# Side-chain swaps in a minibinder against a phage Dps protein

The target is the Dps DNA-binding ferritin-like protein (oxidative damage protectant) from an uncultured Caudovirales phage.

Target sequence: MKFTVKESQADVVSEFASMLVLGAASAHVSHWNTLGPGSFAAHEAMGTFYTELPELTDSVIEAIVQDEAKIILDGKALFVGETPLALVQYIQSQVKAMRVQPGFPQDSEVQNLVDSIAELCRHTIFKLKRLK

Starting binder sequence: NPAGLLSSSEAFHLQQDFAFLLLLEFVRAAASPGGATEESFARLRRRVDDFLARVASKLTPETLEDFRRFFDSVLEAMREKEEEMRRQ

Co-folded model of the target and the binder:
């Protein structure tokens, strides 16, 4: 069987996809948990973040994966941040680290899409720090 | 669309949506006094099993197995996170 993504490029791509999928889920939980009084700014910033991240993830994965390749997600990438800021900063740091690893596609069209994710992280962090 | 199978994109988003629901339940259990318990993890397991049974007719056998492996690994990761938090 096996059309696995076990070539070296596919291993880091699977980690990247898993990190973003679980990061979006964690961000969605964070958005839900910020529905109390005094948390409006974090609620708005995280609402935008968890909504946009999955679409950007789709775009990057589609740019990397051809019709024959398959991404295998793994729950080991699970991260639960104590605060909205800590969660987004974690995702930002993982994007920075993984995009330069051996096996991650360096094609400019892929890296341009990763830039969109990095920009979303950066913008969300700005909102979270300024809207406290 | 033979027999109403989901597209790859639809299946991917379904996987993400359920991951959110499962994680929400875990975080609430972990935040309870005493943290997530064996009963909490038994409920999370039941949620996964019920979900997979409900969606099985919409997925290829291969995609269903991919879902099962993913959610099994998520439950394992949740248990490890709970243990780490208890040691603190």
């Amino acid at each position: 069987m096996k059309f696995t993504v076990k070539e070296s490029q596919a291993d880091v791509v699977s980690e990247f996809a898993s990190m973003l999928v679980l990061g979006a889920a964690s961000a969605h939980v964070s958005h839900w948990n910020t529905l109390g009084p005094g948390s409006f700014a974090a609620h708005e910033a995280m609402g935008t973040f968890y909504t946009e991240l999955p679409e950007l993830t789709d775009s990057v994965i589609e740019a990397i994966v051809q019709d024959e390749a398959k991404i295998i997600l793994d729950g080991k990438a699970l991260f639960v941040g104590e605060t909205p800021l800590a969660l987004v900063q974690y995702i930002q740091s993982q994007v920075k680290a993984m995009r330069v690893q051996p096996g991650f596609p360096q094609d400019s069209e892929v890296q341009n899409l990763v830039d969109s994710i990095a920009e979303l992280c950066r913008h969300t962090i700005f909102k979270l720090k300024r809207l406290k | 669309n033979p027999a109403g199978l989901l597209s790859s994109s639809e299946a991917f988003h379904l996987q993400q949506d359920f991951a959110f629901l499962l994680l929400l339940e875990f975080v609430r259990a972990a935040a309870s006094p005493g943290g997530a318990t064996e009963e909490s993890f038994a409920r999370l397991r039941r949620r996964v099993d019920d979900f997979l049974a409900r969606v099985a007719s919409k997925l290829t056998p291969e995609t269903l197995e991919d879902f099962r492996r993913f959610f099994d690994s998520v439950l394992e990761a949740m248990r490890e996170k709970e243990e780490e938090m208890r040691r603190q």

Every structure and every change in binding described here comes from computation on predicted interfaces, and none is measured.

Mutant 1. The starting binder, our first template, receives Leu24Val/Phe70Glu/Ala77Gln. Its Leu24 lies against target Val29, Phe70 against target Leu22, Leu73, Asp74 and Gly75, and Ala77 against target Leu78. Where these swaps are made, predicted affinity drops sharply. No reliable pose emerges, but glutamate would plausibly suffer between two target leucines and an aspartate of like charge.

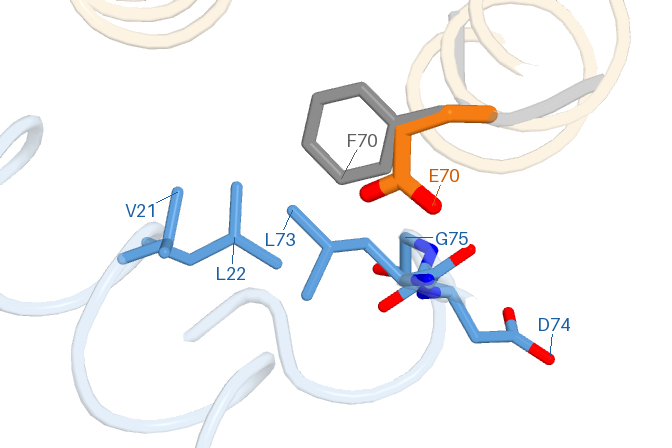
Phe70Glu, overlaid on the template's pose near target Leu22, Leu73 and Asp74, with the old side chain gray, the new one orange and target residues blue. Here and below, any dashes link polar atoms that lie close in one sampled model; the discussion ignores those that don't recur across predictions.

Mutant 2. Leu23Glu/Phe70Arg/Ala77Val revisits two of those sites and adds binder Leu23, which contacts target Ala25, Ser26, Val29 and Leu78. If the binder takes on these swaps, its engagement will likely be severely impaired. The complex cannot be modelled with confidence, perhaps because two largely nonpolar patches must now accommodate charges.

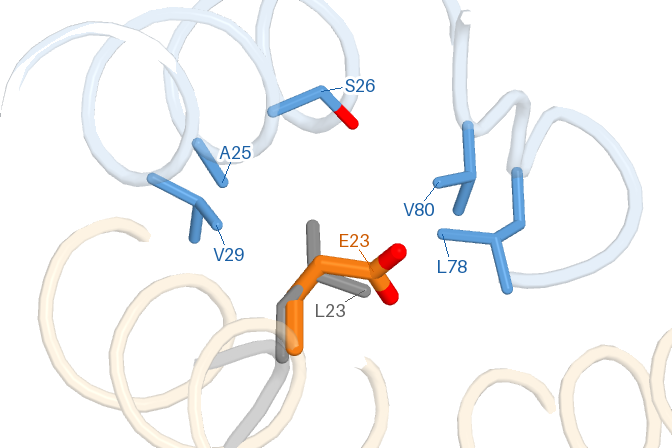
Leu23Glu, overlaid on the template's pose beside target Ala25, Val29 and Leu78.

Mutant 3. Phe12Ala/Leu23Pro/Leu24Gly replaces both first-helix leucines and the ring that meets target Val21, Asp58 and Leu73. With these in place, computed binding falls steeply. The pose is uncertain. Besides removing nonpolar surface, proline and glycine tend to destabilize helices.

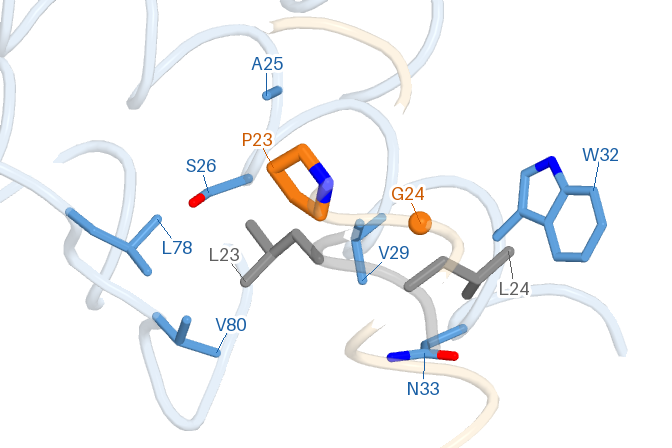
Leu23Pro and Leu24Gly near target Ala25, Val29 and Trp32.

Mutant 4. Phe20Leu/Leu23Ile/Ala77Leu changes the ring beside target Ala25, His28 and Val29, along with two residues touching target Leu78. The predicted consequence is much worse binding. No dependable pose shows why. All three swaps stay hydrophobic, so shape may matter, for instance if leucine crowds the space around binder position 77.

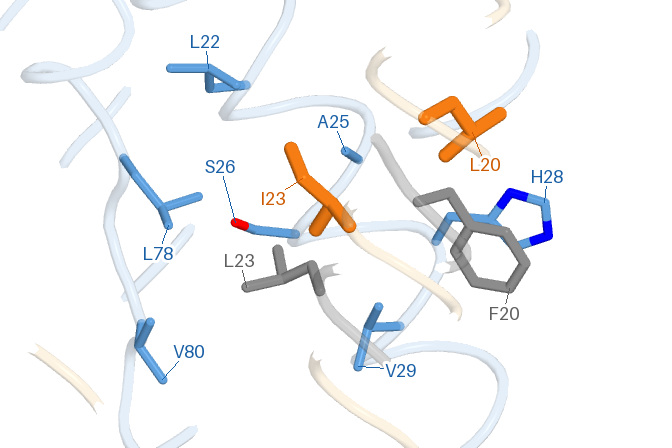
Phe20Leu and Leu23Ile near target Ala25, His28, Val29 and Leu78.

Mutant 5. In Phe12Ala/Arg28Gln/Ala77Ile, the old Phe12 reaches target Val21, Asp58 and Leu73, Arg28 grazes target Trp32, and Ala77 meets target Leu78. Where this trio is introduced, modelled affinity plunges. The binder finds no convincing placement. Loss of the ring or extra bulk at 77 could each be responsible.

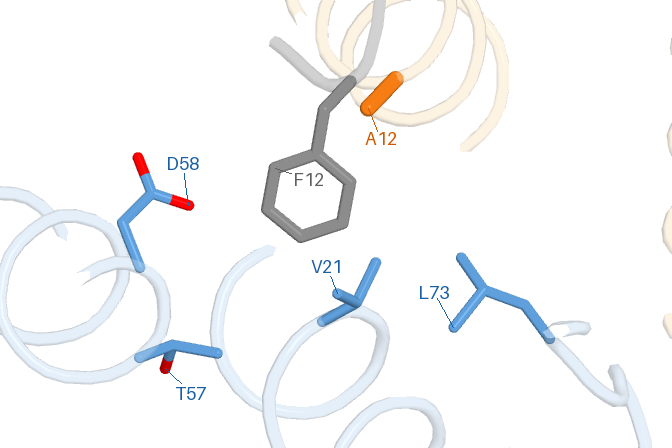
Phe12Ala near target Val21, Asp58 and Leu73.

Mutant 6. Phe12Trp/Gln16Ile/Phe70Tyr alters the two rings flanking target Leu73 and the glutamine against target Val21. If the binder adopts these, its engagement is expected to weaken greatly. The pose is again unresolved, though the result hints that aromatic residues are not freely interchangeable here.

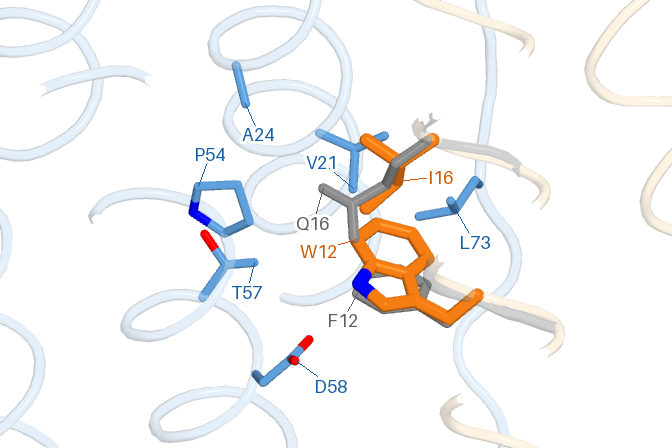
Phe12Trp and Gln16Ile, overlaid on the template's pose near target Val21, Asp58 and Leu73.

Mutant 7. His13Met/Glu62Gln/Ser73Asp replaces two hydrogen-bonding residues: His13 bonds to target Asp58, and Ser73 to the backbone of target Gly75. Binder Glu62 only brushes target Lys70. With these swaps, predicted binding falls. Met13 just reaches target Pro54, and Gln62 has no steady partner. Asp73 touches target Gly75 and Lys76 but sits near target Asp74, so repulsion may add to the cost of the lost bonds.

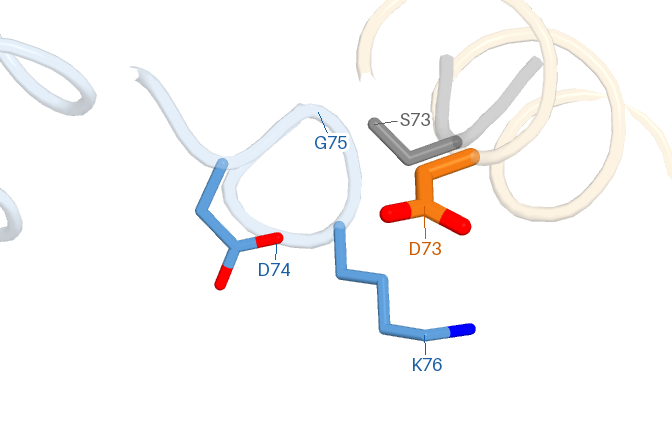
Ser73Asp beside target Asp74, Gly75 and Lys76.

Mutant 8. His13Phe/Gln16Met/Lys81Arg changes the partners of target Asp58 and Val21, plus a lysine with no steady contact. Binding is predicted to improve, and this mutant becomes the template. Phe13 lies across target Pro54, Glu55 and Asp58, Met16 bridges target Val21 and Pro54, and Arg81 grazes target Val80. Binder Ser9 gains a hydrogen bond to target Glu62, while Phe12 trades target Leu73 for Ile61. Covering the proline with nonpolar side chains probably helps, though no swap is isolated.

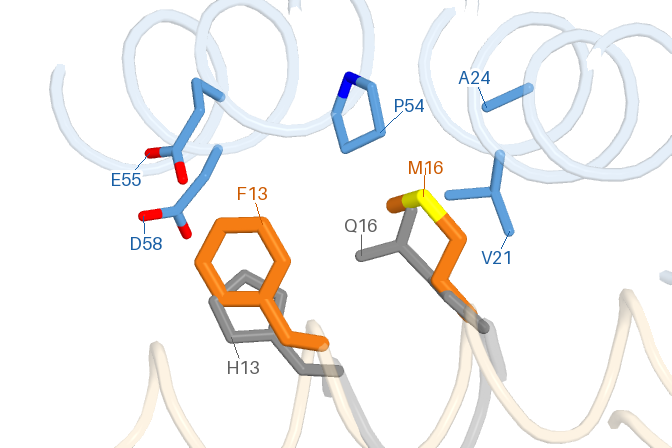
Gln16Met and His13Phe near target Val21, Pro54, Glu55 and Asp58.

Mutant 9. Leu23Val/Asp66Val/Arg81Lys shortens the leucine among target Ala25, Ser26, Val29 and Leu78. Asp66 has no steady partner in this template, and Arg81 only skims target Val80. Where these swaps are made, computed affinity drops heavily. Val23 keeps only target Ala25 and Val29, suggesting it is too short, and neither Val66 nor Lys81 holds a contact. Binder Ser9 also loses target Glu62, and Phe70 loses target Gly75.

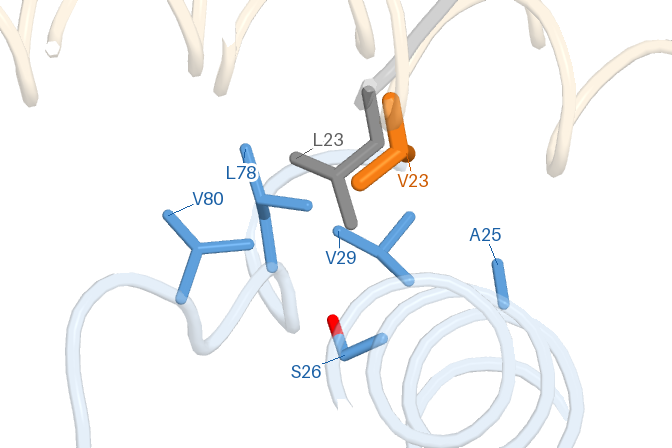
Leu23Val near target Ala25, Ser26, Val29 and Leu78.

Mutant 10. Phe13Asn/Met16Ser/Leu23Phe exchanges both residues covering target Pro54 and the leucine between target Val29 and Leu78. If the binder takes these on, its engagement will likely be badly impaired. No trustworthy pose results. The small polar residues may leave the proline exposed, and a ring may not fit at 23.

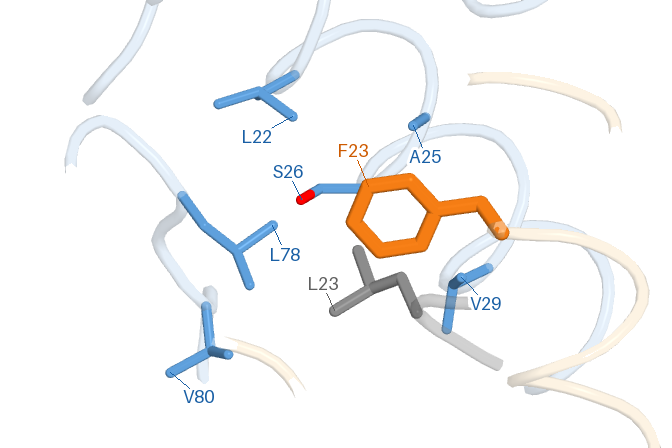
Leu23Phe near target Ala25, Val29 and Leu78.

Mutant 11. Phe12Gly/Met16Leu/Leu24Val acts on the ring against target Val21, Thr57, Asp58 and Ile61, the methionine against target Val21 and Pro54, and the leucine against target Val29. With these in place, modelled binding falls a long way. Gly12 holds no contact, Leu16 turns from target Pro54 to Leu73, and Val24 hardly reaches target Val29. Binder Phe13 also leaves the proline and Ser9 loses its hydrogen bonds, suggesting that this end of the helix loosens.

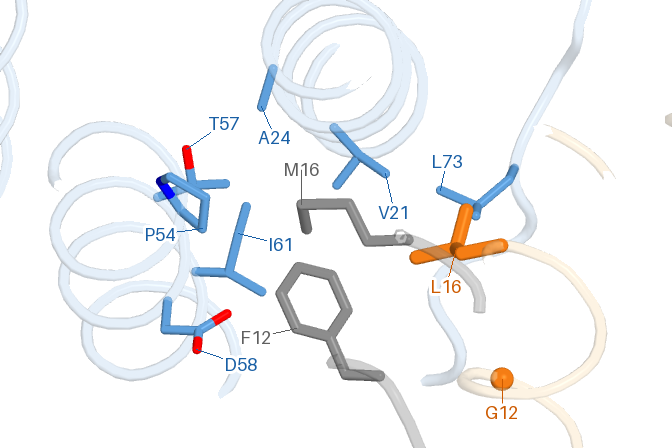
Met16Leu and Phe12Gly near target Val21, Pro54, Asp58 and Ile61.

Mutant 12. Ala19Leu/Leu23Ile/Arg54Glu changes an alanine that skims target Ala25, the leucine spanning target Ala25, Ser26, Val29 and Leu78, and an arginine without steady contacts. The prediction is better binding, making this the new template. Leu19 meets target Leu22 and Ala25, probably filling vacant space. Ile23 keeps all but target Ser26, and Glu54 still has no partner. Binder Phe26 gains target Val80, although Ser9 loses its bonds and Phe12 leaves target Val21. Isoleucine at 23 therefore seems unlikely to explain mutant 4 alone.

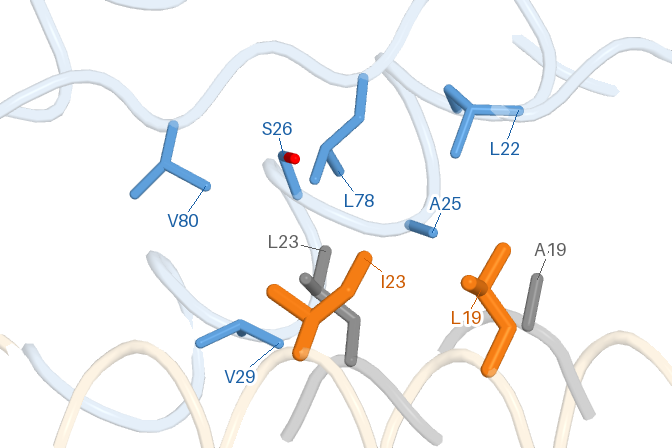
Leu23Ile and Ala19Leu near target Leu22, Ala25, Val29 and Leu78.

Mutant 13. In Met16Asp/Phe20His/Glu76Ala, the old Met16 touches target Val21, Phe20 touches target His28, Val29 and Trp32, and Glu76 has no steady contact. Where these are swapped, predicted affinity is roughly preserved, and the template stays. Asp16 only grazes target Val21 and Ala25, and Ala76 remains unengaged. His20 hydrogen-bonds to target His28 and contacts target Ala25 and Trp32, while binder Phe12 regains target Val21 and Leu73. These gains may offset the lost methionine.

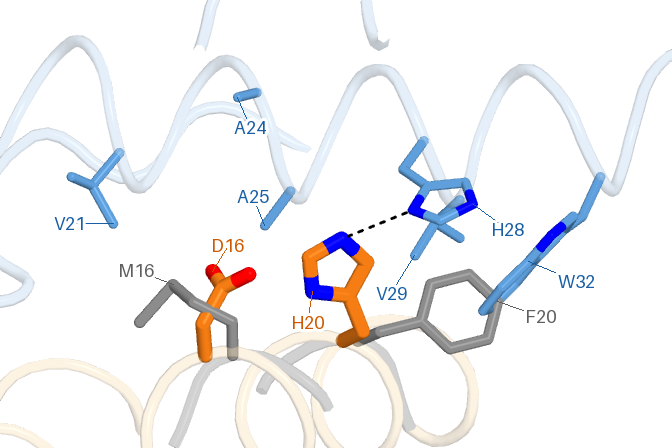
Phe20His and Met16Asp near target Val21, Ala25, His28 and Trp32.

Mutant 14. Phe70Val/Ser73Glu/Arg81Lys alters the third helix. Phe70 covers target Leu22 and Leu73 through Gly75, Ser73 hydrogen-bonds to target Asp74 and the Gly75 backbone, and Arg81 bonds to the target Val80 backbone. If the binder accepts these swaps, its engagement is expected to suffer greatly. No credible pose is found, but each could loosen the hold on this target loop, through lost surface, like charge or shorter reach.

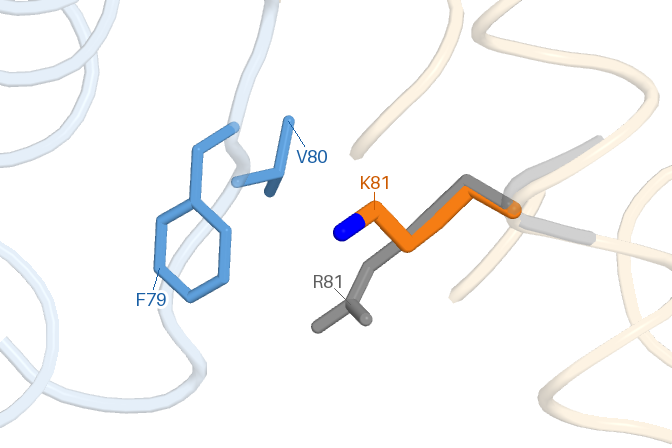
Arg81Lys, overlaid on the template's pose near target Phe79 and Val80.

Mutant 15. Ile23Val/Phe26Gln/Arg81Met replaces the isoleucine against target Ala25, Val29 and Leu78, and two partners of target Val80. With these in place, computed binding falls sharply. The pose shifts, Val23 retains only target Val29, and Gln26 loses contact. Met81 touches target Leu78 and Val80 but cannot make arginine's hydrogen bond. As in mutant 9, valine appears too small for position 23.

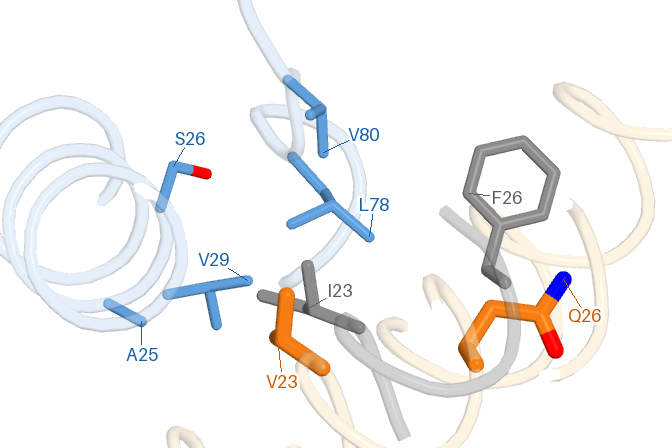
Ile23Val and Phe26Gln near target Val29, Leu78 and Val80.

Mutant 16. Met16His/Leu24Met/Phe70Trp changes the residues against target Val21, against target Val29 and Trp32, and against target Leu22 and the Leu73 loop. Modelled binding worsens greatly. Without a reliable pose the cause is open, though tryptophan may overfill the space that phenylalanine occupies.

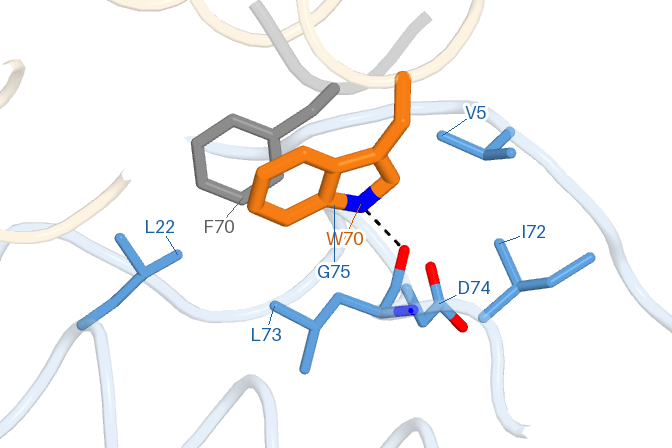
Phe70Trp near target Leu22, Leu73, Asp74 and Gly75.

Mutant 17. In Phe12Gln/Phe26Asp/Ala77Arg, the old Phe12 now only brushes target Leu73, Phe26 meets target Val80, and Ala77 meets target Lys76 and Leu78. Where these swaps are made, predicted affinity drops steeply. Gln12 has no steady contact, and Asp26 scarcely reaches target Val80. Arg77 hydrogen-bonds to the backbone of target Lys76 and Leu78, which apparently cannot compensate for losing two rings.

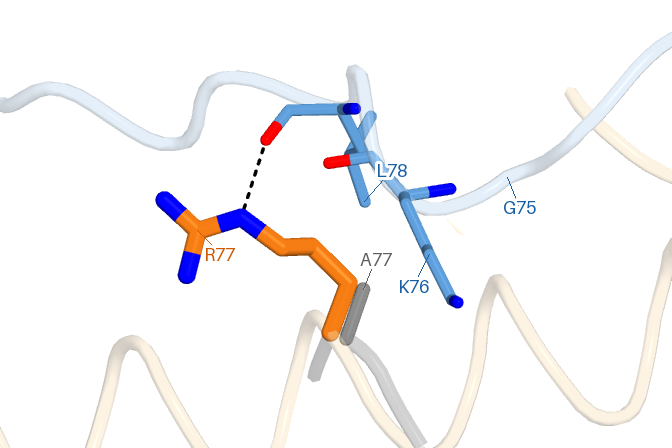
Ala77Arg beside target Gly75, Lys76 and Leu78.

Mutant 18. Phe20Ser removes the ring lying against target His28, Val29 and Trp32. If the binder takes on this swap, its engagement will likely be enhanced, and it becomes the template. Ser20 hydrogen-bonds to target His28. Binder Ser9 regains bonds to target Asp58 and Glu62, and Phe12 returns to target Val21, though Ser73 loses its bond to target Asp74. This lone swap earns the credit, probably because a small polar residue both pairs with the histidine and lets the helix settle.

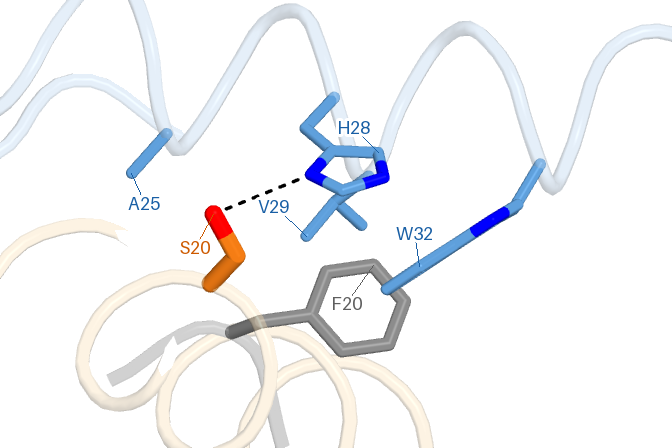
Phe20Ser near target His28, Val29 and Trp32.

Mutant 19. Leu19Ile/Leu24Met/Val27Glu changes residues that touch, respectively, target Val21, Leu22 and Ala25, target Val29 and Trp32, and target Val29 and Val80. With these in place, predicted binding falls. Met24 keeps both partners, but Ile19 retains only target Ala25. Glu27 gives up target Val29 while hydrogen-bonding to the target Gly81 backbone. The lost nonpolar contacts probably outweigh that bond.

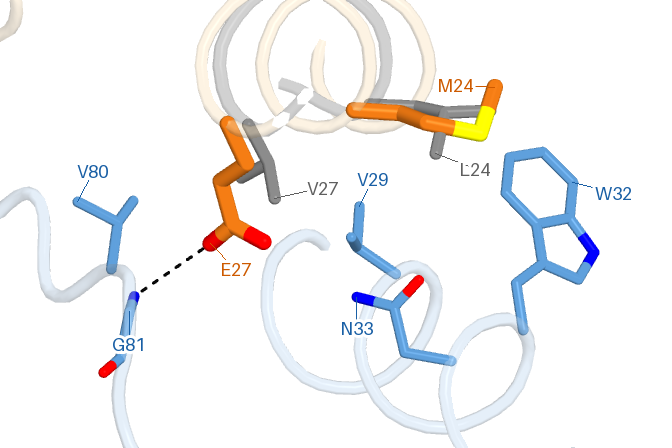
Val27Glu and Leu24Met near target Val29, Trp32, Val80 and Gly81.

The best design overall is mutant 18, carrying His13Phe/Gln16Met/Ala19Leu/Phe20Ser/Leu23Ile/Arg54Glu/Lys81Arg. It has a confidently modelled interface and is predicted to bind far better than the start.

Final binder sequence: NPAGLLSSSEAFFLQMDFLSLLILEFVRAAASPGGATEESFARLRRRVDDFLAEVASKLTPETLEDFRRFFDSVLEAMREREEEMRRQ

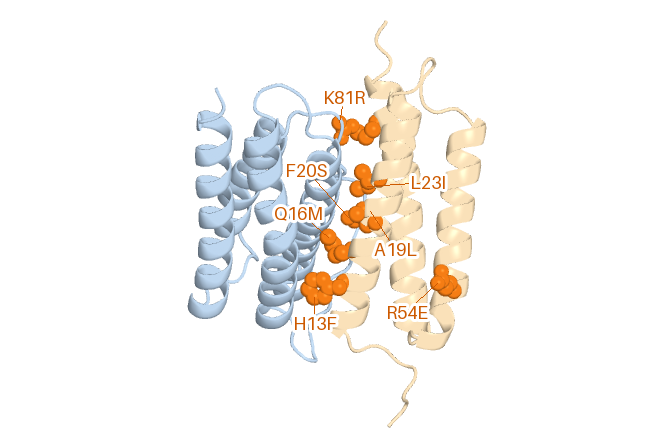
The whole final complex, with the target pale blue, the binder pale orange and side chains that differ from the start as orange spheres.

The predictions favor a largely nonpolar first helix. Binder Phe12, Phe13 and Met16 cover the target patch around Val21, Pro54, Asp58 and Ile61, although position 16 can accept aspartate alongside other swaps. Binder Leu19, Ile23, Leu24 and Val27 cover target Leu22, Ala25, Val29, Trp32 and Leu78, with leucine or isoleucine preferred at 23. Small polar residues suit specific partners: binder Ser20 with target His28, the only gain traced to one swap, and Ser9 with target Asp58 and Glu62.

On the third helix, the predictions favor Phe70 against target Leu22 and Leu73, a small Ala77 beside target Leu78, and Ser73 and Arg81 bonding to the target loop's backbone. Binder Glu62 and Asp66 form salt bridges with target Lys70. The modelled results argue against replacing Phe12, Phe70 or Ala77, placing valine or a charge at 23, making Phe26 polar, or putting an acid at 73 beside target Asp74, though each of these warnings rests on swaps made in combination.